The binder covered a largely hydrophobic patch of β-sheet on an archaeal DUF35 domain-containing protein, including a strand whose backbone was free to pair with another.

Target sequence: MGEVSRFWRESVHRYRLMGNQCGNCKRIFFPPRDVCPICHRESIGKMKEFTLSGNGTIESFSVVHDVPPAFTRQRPYIIAIIRLDDGPSVTGQIVDSDPGEVEMGKRVTSVFRRVAQEGESGIIEYGYKFVLA

Starting binder, a 78-residue minibinder: GKYYLSIKEIIEFLRYIIRLRKKYPGVPFYVLFDQGKGELSIKFKDGKIKRKKADNMTLKELKREAERIVKKYDREHQ

Predicted starting complex, target first:
């Protein structure tokens, strides 16, 4: 395999919501777990990689006003709990929308953003964010 | 002046809501906290919405109020 093919394989995990599924009870987890919290020892060696679709529903959200000045263009920004279609609930930022467009129960899909720590603001970007679908 | 929760406190509140949902698994609900409007809203799966004025609530008070609303709903809809 060439360098381009190897590059794509090594980069795929950085563009995906990667969780895992218990081979015993079939529950899906994000972030991935070494041991199923339901099955415990019966799940050892049975946790299989599962790529979550990133599609889900807003279960709750908060409009944040207290942000560092370096992020003023993101003000106000929106933090949400999202129930993913695959089962897990996750905390993520909703981007590219005004707060008035966001409602409980609306559909969202994940978008990839690079993980970076910018300055001393304390805001940490996750590997993914969400947009209204 | 107005009291605003920090970003870390809001994330903790949202994570607390995940735990709260596990504590009351028979009570499906959605939570919105709008700090700019000073409002906590909880929407239940039956379409009922409970709103509470949350101006100047601390994180502890906000958690307590969210649980109070969910617990009351749970008792009323057993």
């Amino acid at each position: 395999m060439g360098e381009v093919s190897r590059f794509w394989r090594e980069s795929v995990h950085r563009y995906r919501l990667m969780g895992n599924q218990c081979g015993n009870c079939k529950r899906i987890f994000f972030p991935p777990r070494d041991v199923c919290p339901i099955c415990h020892r019966e799940s050892i060696g049975k946790m299989k990689e599962f790529t979550l679709s990133g599609n889900g529903t807003i279960e709750s959200f908060s409009v944040v006003h207290d942000v560092p000045p370096a992020f003023t263009r993101q003000r106000p920004y929106i933090i949400a709990i999202i129930r993913l279609d695959d089962g897990p609930s996750v905390t993520g930022q909703i981007v590219d929308s005004d707060p008035g467009e966001v409602e409980m129960g609306k559909r969202v899909t994940s978008v990839f953003r690079r993980v970076a720590q910018e300055g001393e603001s304390g805001i940490i970007e996750y590997g993914y964010k969400f947009v209204l679908a | 002046g107005k009291y605003y929760l920090s970003i870390k406190e809001i994330i903790e509140f949202l994570r607390y809501i995940i735990r709260l949902r596990k504590k009351y698994p028979g009570v499906p609900f959605y939570v919105l906290f709008d700090q700019g409007k000073g409002e906590l809203s909880i929407k239940f799966k039956d379409g009922k919405i409970k709103r509470k004025k949350a101006d100047n609530m601390t994180l502890k008070e906000l958690k307590r109020e969210a649980e109070r609303i969910v617990k009351k709903y749970d008792r009323e809809h057993q």

The binder's first strand ran along the target's Phe61 to Val63, while its first helix lay over the target's Val64, Tyr77 and Ile79 to Ile81 and reached Glu59. All structures and outcomes here were computed rather than measured, by comparing predicted interfaces. Each variant changed the best binder so far, called the parent.

## Variant 1: Leu14

Leucine 14, a helix residue resting on the target's Ile79, Ala80 and Ile81, was changed to lysine. The predicted verdict was weaker binding. No reliable bound structure emerged, probably because burying a charge against these nonpolar residues is costly.

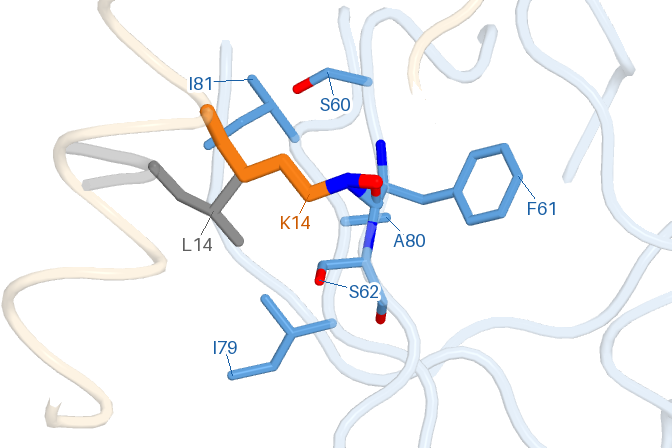
Leucine 14 to lysine near the target's Phe61 and Ile79 to Ile81, with the old side chain gray, the new one orange and target residues blue. In every panel, a dashed line is a polar contact in that particular model; the discussion ignores those that don't recur across predictions.

## Variant 2: Ile18

Isoleucine 18, which touched the target's Ile81 from the same helix, was changed to aspartate. The variant was predicted to bind far more tightly and became the parent. Asp18 hydrogen-bonded to the target's Ser89, and the binder's Arg21 gained a hydrogen bond to Ser60. Although the target's negative Glu59 was close, so was its positive Arg83, which may explain why a carboxylate suited this spot.

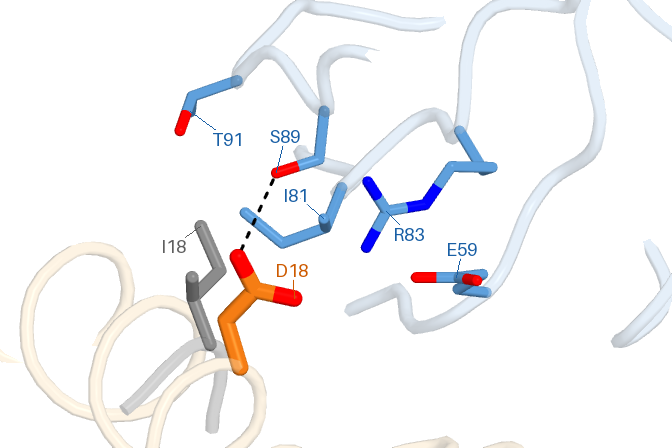
Isoleucine 18 to aspartate, with the target's Glu59, Ile81, Arg83 and Ser89.

## Variant 3: Pro28

Proline 28, in a loop with no lasting target contact, was changed to lysine. The predicted binding outlook was neutral, and the parent stayed. The lysine found no steady partner either, which likely explains the indifference.

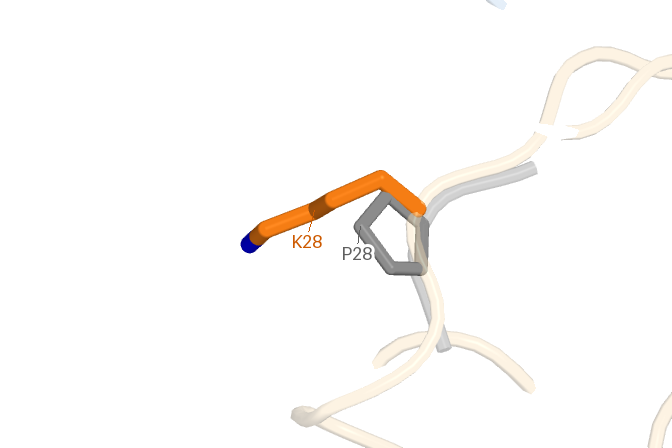
Proline 28 to lysine, with no target residue close enough to draw.

## Variant 4: Phe29, Val31 and Phe33

The pairing strand took three changes: phenylalanine 29 to leucine, valine 31 to isoleucine and phenylalanine 33 to tryptophan. Phe29 had grazed the target's Glu59, Val31 had paired backbones with Glu59 and Phe61, and Phe33 had paired with Phe61 and Val63 while also bonding to and touching Ser62.

The variant ranked far below the parent in predicted binding, with no dependable placement on the target. Larger side chains at 31 and 33 may have crowded the pairing, but this variant could not separate the changes.

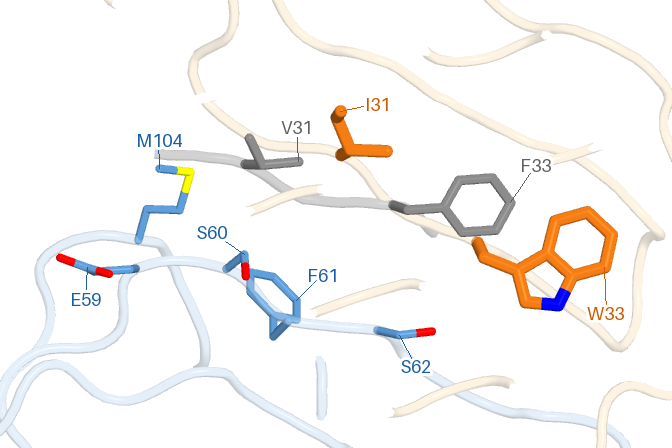
Phenylalanine 33 to tryptophan and valine 31 to isoleucine, beside the target's Glu59 to Ser62.

## Variant 5: Tyr4, Asp18 and Arg21

This variant combined tyrosine 4 to histidine, aspartate 18 to tryptophan and arginine 21 to leucine. Tyr4 had lain against the target's His65 and Asp66, Asp18 had bonded to Ser89, and Arg21 had formed a salt bridge with Glu59 plus hydrogen bonds to its backbone and to Ser60.

The combination seemed to hurt predicted binding badly, and the complex could not be modelled with confidence. Stripping both charged residues from this end of the helix was a plausible cause.

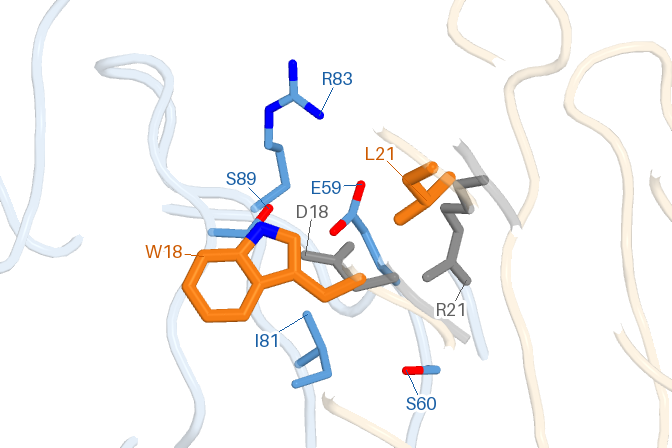
Aspartate 18 to tryptophan and arginine 21 to leucine, with the target's Glu59, Ser60, Arg83 and Ser89.

## Variant 6: Arg21

Arginine 21, the partner of the target's Glu59 and Ser60, was changed to leucine alone. Predicted affinity fell sharply. Leucine still touched Glu59 but could offer neither a salt bridge nor side-chain hydrogen bonds, so the arginine's value apparently lay in its charged tip. This change by itself could have accounted for the previous result.

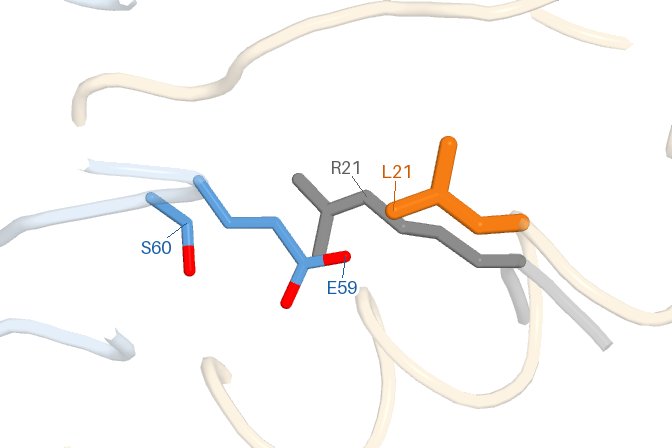
Arginine 21 to leucine beside the target's Glu59 and Ser60.

## Variant 7: Val31

Valine 31, paired through its backbone with the target's Glu59 and Phe61, was changed to isoleucine alone. The predicted verdict was a severe impairment. The pairing survived and Ile31 pressed on the target's Ser60, but the binder's Phe33 lost its packing against Ser62. One extra carbon may have been too much for this space, and could also have been enough to sink variant 4.

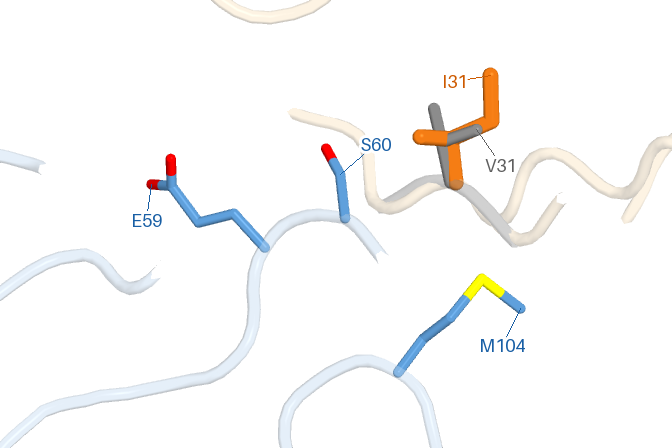
Valine 31 to isoleucine, with the target's Glu59, Ser60 and Met104.

## Variant 8: Asp18

Aspartate 18, bonded to the target's Ser89 and close to Glu59, was changed to valine. The variant was predicted to bind far more loosely than the parent. Valine leaned on the target's Ile81, as isoleucine had, while the Ser89 bond and the binder's Arg21 bond to Ser60 disappeared. This mirrored variant 2 and suggested that hydrophobic contact was a poor substitute for the carboxylate.

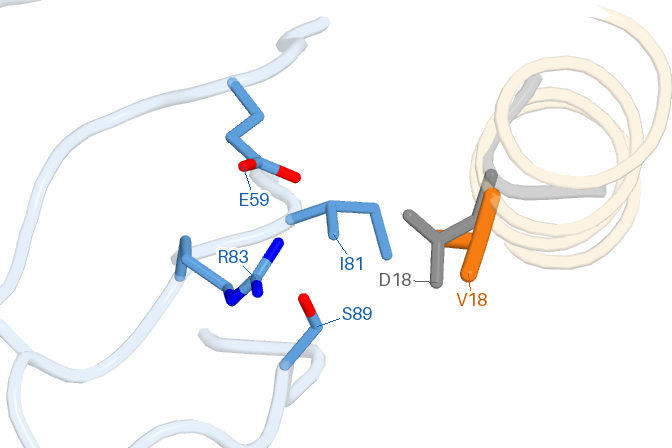
Aspartate 18 to valine, with the target's Glu59, Ile81, Arg83 and Ser89.

## Variant 9: Leu14

Leucine 14, now nestled against the target's Ser60, Phe61 and Ile79 to Ile81, was changed to methionine. The predicted outlook was strongly negative. Methionine kept most of these neighbors but lost Ile79, and the binder's Phe33 lost its hydrogen bond to Ser62. Being hydrophobic was apparently not enough, and leucine's branched shape probably fitted better than a flexible, unbranched chain.

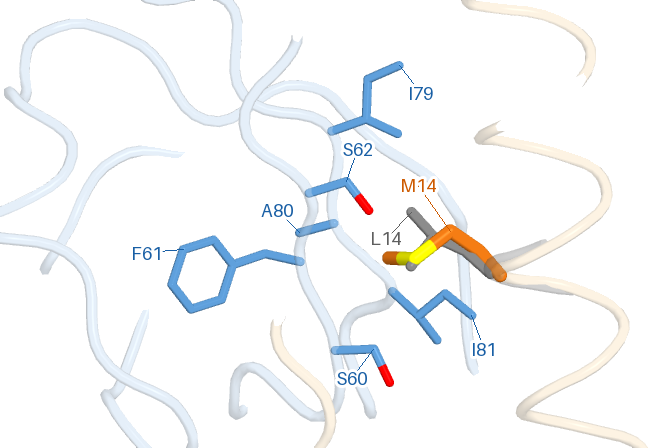
Leucine 14 to methionine among the target's Ser60 to Ser62 and Ile79 to Ile81.

## Variant 10: Lys8, Leu14 and Lys43

The changes were lysine 8 to methionine, leucine 14 to phenylalanine and lysine 43 to glutamate. Lys8 had no steady partner, Leu14 sat in its hydrophobic patch, and Lys43, on the second strand, touched the target's Met104.

Predicted binding ranked far below the parent's, and no trustworthy complex was obtained. Given the earlier sensitivity of position 14, the bulky ring was a reasonable suspect, though it was not tested alone.

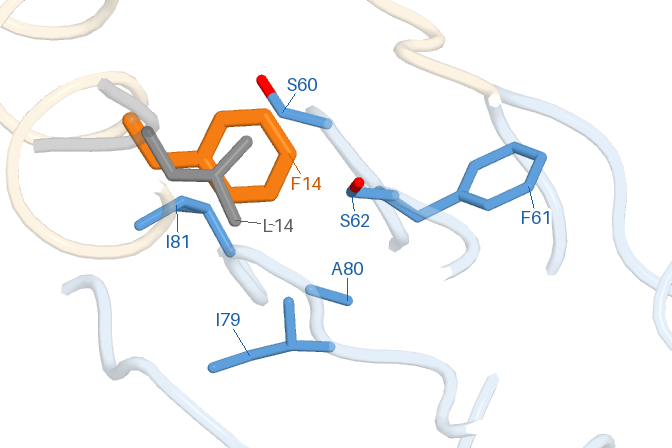
Leucine 14 to phenylalanine, with the target's Ser60 to Ser62 and Ile79 to Ile81.

## Variant 11: Asp34

Aspartate 34, which lay against the target's Val63 at the end of the pairing strand, was changed to alanine. This seemed to do major harm to predicted binding. Alanine only brushed Val63, but that small loss of contact did not fully explain so large a drop.

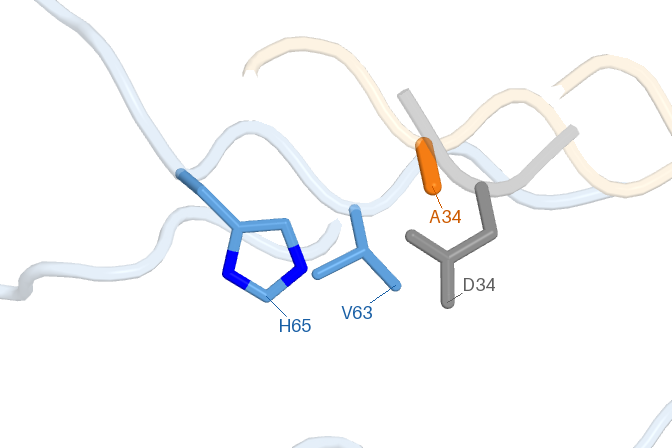
Aspartate 34 to alanine near the target's Val63 and His65.

## Variant 12: Ile7, Pro28 and Leu32

This variant combined isoleucine 7 to leucine, proline 28 to lysine and leucine 32 to alanine. Ile7 had touched the target's Val67, Pro68 and Tyr77, Pro28 had no stable contact, and Leu32 had rested on Phe61 and Met104.

Predicted affinity improved, and all three changes were carried forward. Leu7 kept Pro68 and Tyr77 but traded Val67 for Val64, Ala32 still reached both of leucine's partners, and Lys28 stayed free. Since the change at 28 had been neutral alone, a better fit at 7 or 32 was the likelier cause, though neither was isolated.

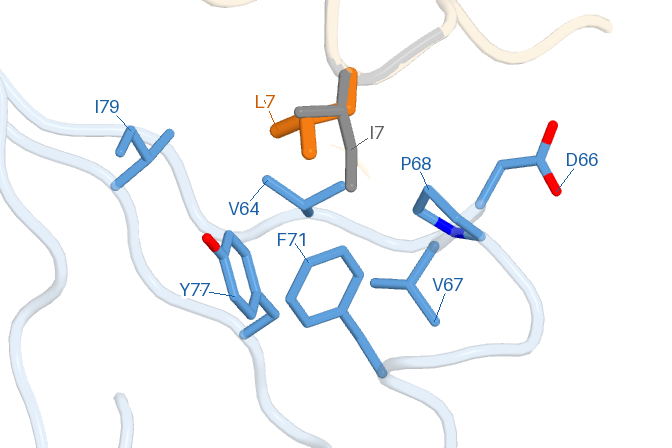
Isoleucine 7 to leucine, with the target's Val64, Val67, Pro68 and Tyr77.

## Variant 13: Leu5

Leucine 5, in the loop before the helix and only skimming the target's Asp66, was changed to valine. The predicted verdict was an improvement, making this the parent. Valine made just as little contact, but its neighbors shifted. The binder's Tyr3 settled on the target's His65 and Asp66, and Leu7 gained a backbone hydrogen bond to Asp66, while Tyr4 and Gln35 stopped packing against His65. The benefit was probably indirect, through reshaping of the loop.

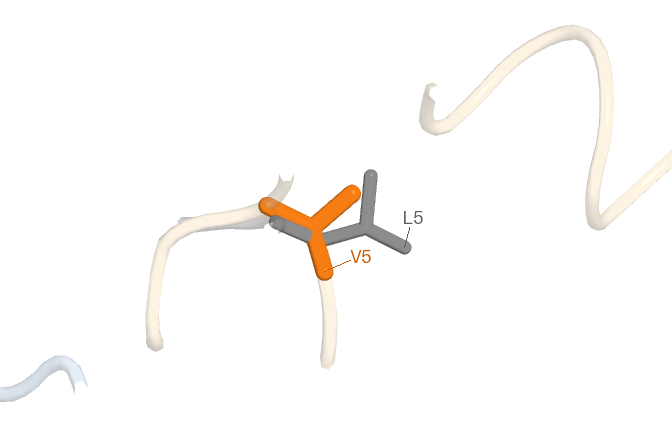
Leucine 5 to valine, with no target residue near enough to show.

## Variant 14: Lys48

Lysine 48, on the third strand and without a regular target contact, was changed to threonine. The variant was predicted to be on par with the parent and was not kept. Threonine also stayed clear of the target, so there was presumably little to gain or lose.

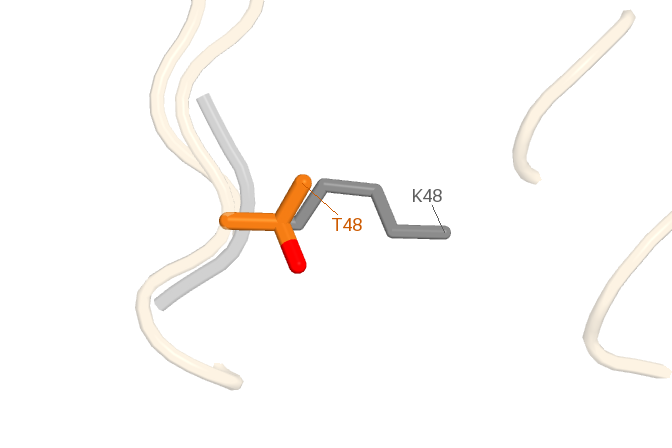
Lysine 48 to threonine, with no target residue in drawing range.

## Variant 15: Lys8, Leu14 and Ala32

The changes were lysine 8 to methionine, leucine 14 to phenylalanine and alanine 32 to glycine. In this parent, Lys8 touched the target's Ile123, Leu14 touched Phe61 and Ile79 to Ile81, and Ala32 touched Phe61 and Met104.

The predicted outlook was very poor. Met8 lost Ile123, and Gly32 hardly reached its partners. Phe14 added contacts with the target's Ser60 and Ser62, yet the binder's Asp18 moved away from Ser89 and Glu59. The ring may have displaced the helix, or glycine may have loosened the strand.

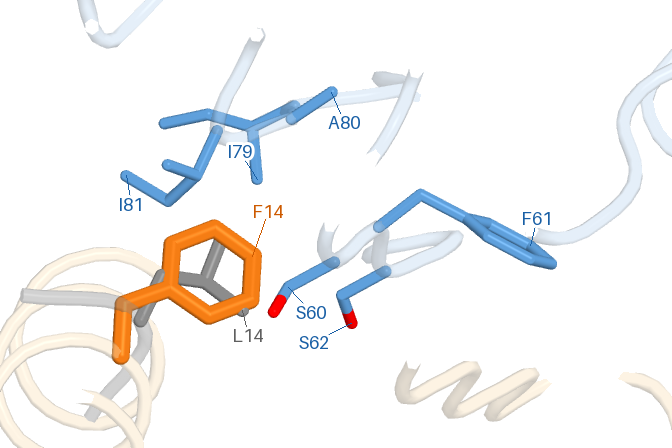
Leucine 14 to phenylalanine beside the target's Phe61, Ser62 and Ile79 to Ile81.

## Variant 16: Ile11, Ile17 and Phe33

This variant combined isoleucine 11 to lysine, isoleucine 17 to threonine and phenylalanine 33 to leucine. Ile11 and Ile17 had lightly touched the target's Ile79 and Ser60, respectively, and Phe33 had bonded through its backbone to Phe61, Ser62 and Val63.

Predicted binding ranked alongside that of the parent, which stayed. Leu33 preserved the backbone bonds, Lys11 lay on Ile79, Thr17 hydrogen-bonded to Ser60, and the binder's Lys28 formed a salt bridge with Glu59. However, the loop contacts gained in variant 13 vanished, so gains and losses may have cancelled.

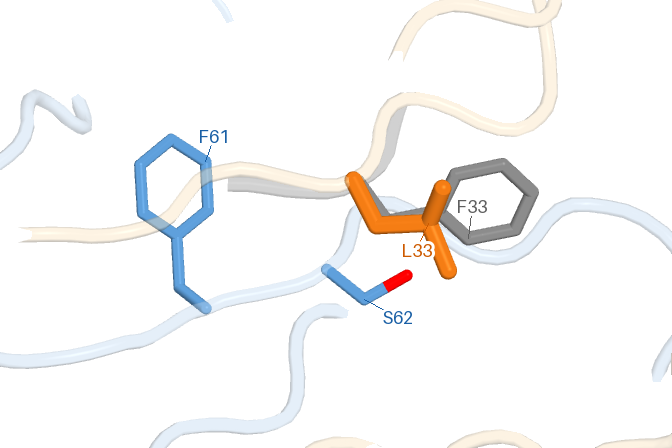
Phenylalanine 33 to leucine next to the target's Phe61 and Ser62.

## Variant 17: Val31

Valine 31, still paired with the target's Glu59 and Phe61, was changed to alanine. This seemed to do nothing to predicted binding, and valine was retained. The pairing held, the binder's Ser41 gained contact with Met104, and Asp18 lost its bond to Ser89. Position 31 apparently tolerated shrinking but not growth, and the Ser89 bond was probably not the whole reason for aspartate's advantage.

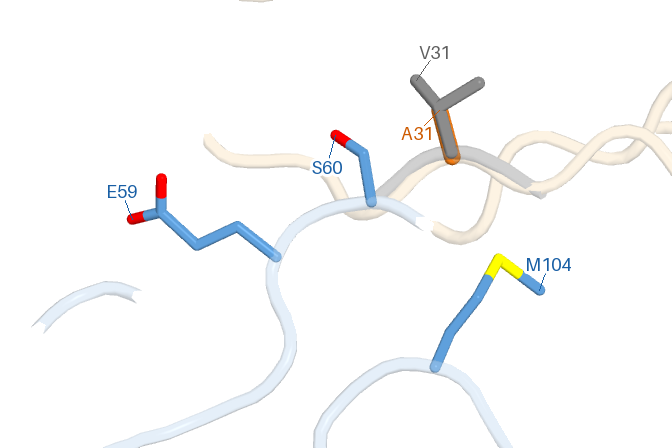
Valine 31 to alanine, with the target's Glu59, Ser60 and Met104.

## What the predictions favored

The best design was variant 13, predicted to bind far better than the start. It carried leucine 5 to valine, isoleucine 7 to leucine, isoleucine 18 to aspartate, proline 28 to lysine and leucine 32 to alanine.

Final binder: GKYYVSLKEIIEFLRYIDRLRKKYPGVKFYVAFDQGKGELSIKFKDGKIKRKKADNMTLKELKREAERIVKKYDREHQ

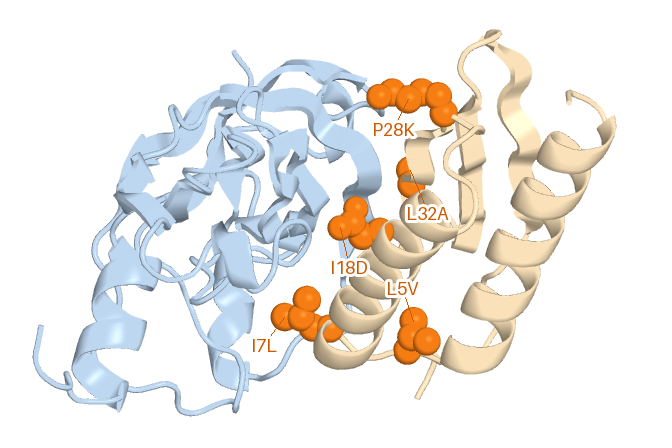
The final complex, with the target pale blue, the binder pale orange and side chains that differ from the start as orange spheres.

The predictions favored a binder strand paired with the target's Glu59 to Val63, with valine or alanine at 31 and aspartate kept at 34. Alanine sufficed at 32, and an aromatic ring did not appear essential at 33.

On the binder's helix, they favored leucine at 14 against the target's Phe61 and Ile79 to Ile81. The best design also placed Leu7 among the target's Val64, Val67, Pro68, Phe71 and Tyr77, with valine preferred at 5 in the preceding loop. Farther along, the helix needed charges: Arg21 for the target's Glu59 and Ser60, and Asp18, which in the final model bonded to Ser89 and formed a salt bridge with Arg83.

The changes to avoid, by these predictions, were charged, unbranched or probably aromatic residues at binder position 14, hydrophobic replacements at 18 or 21, extra bulk at 31 and trimming 34 to alanine.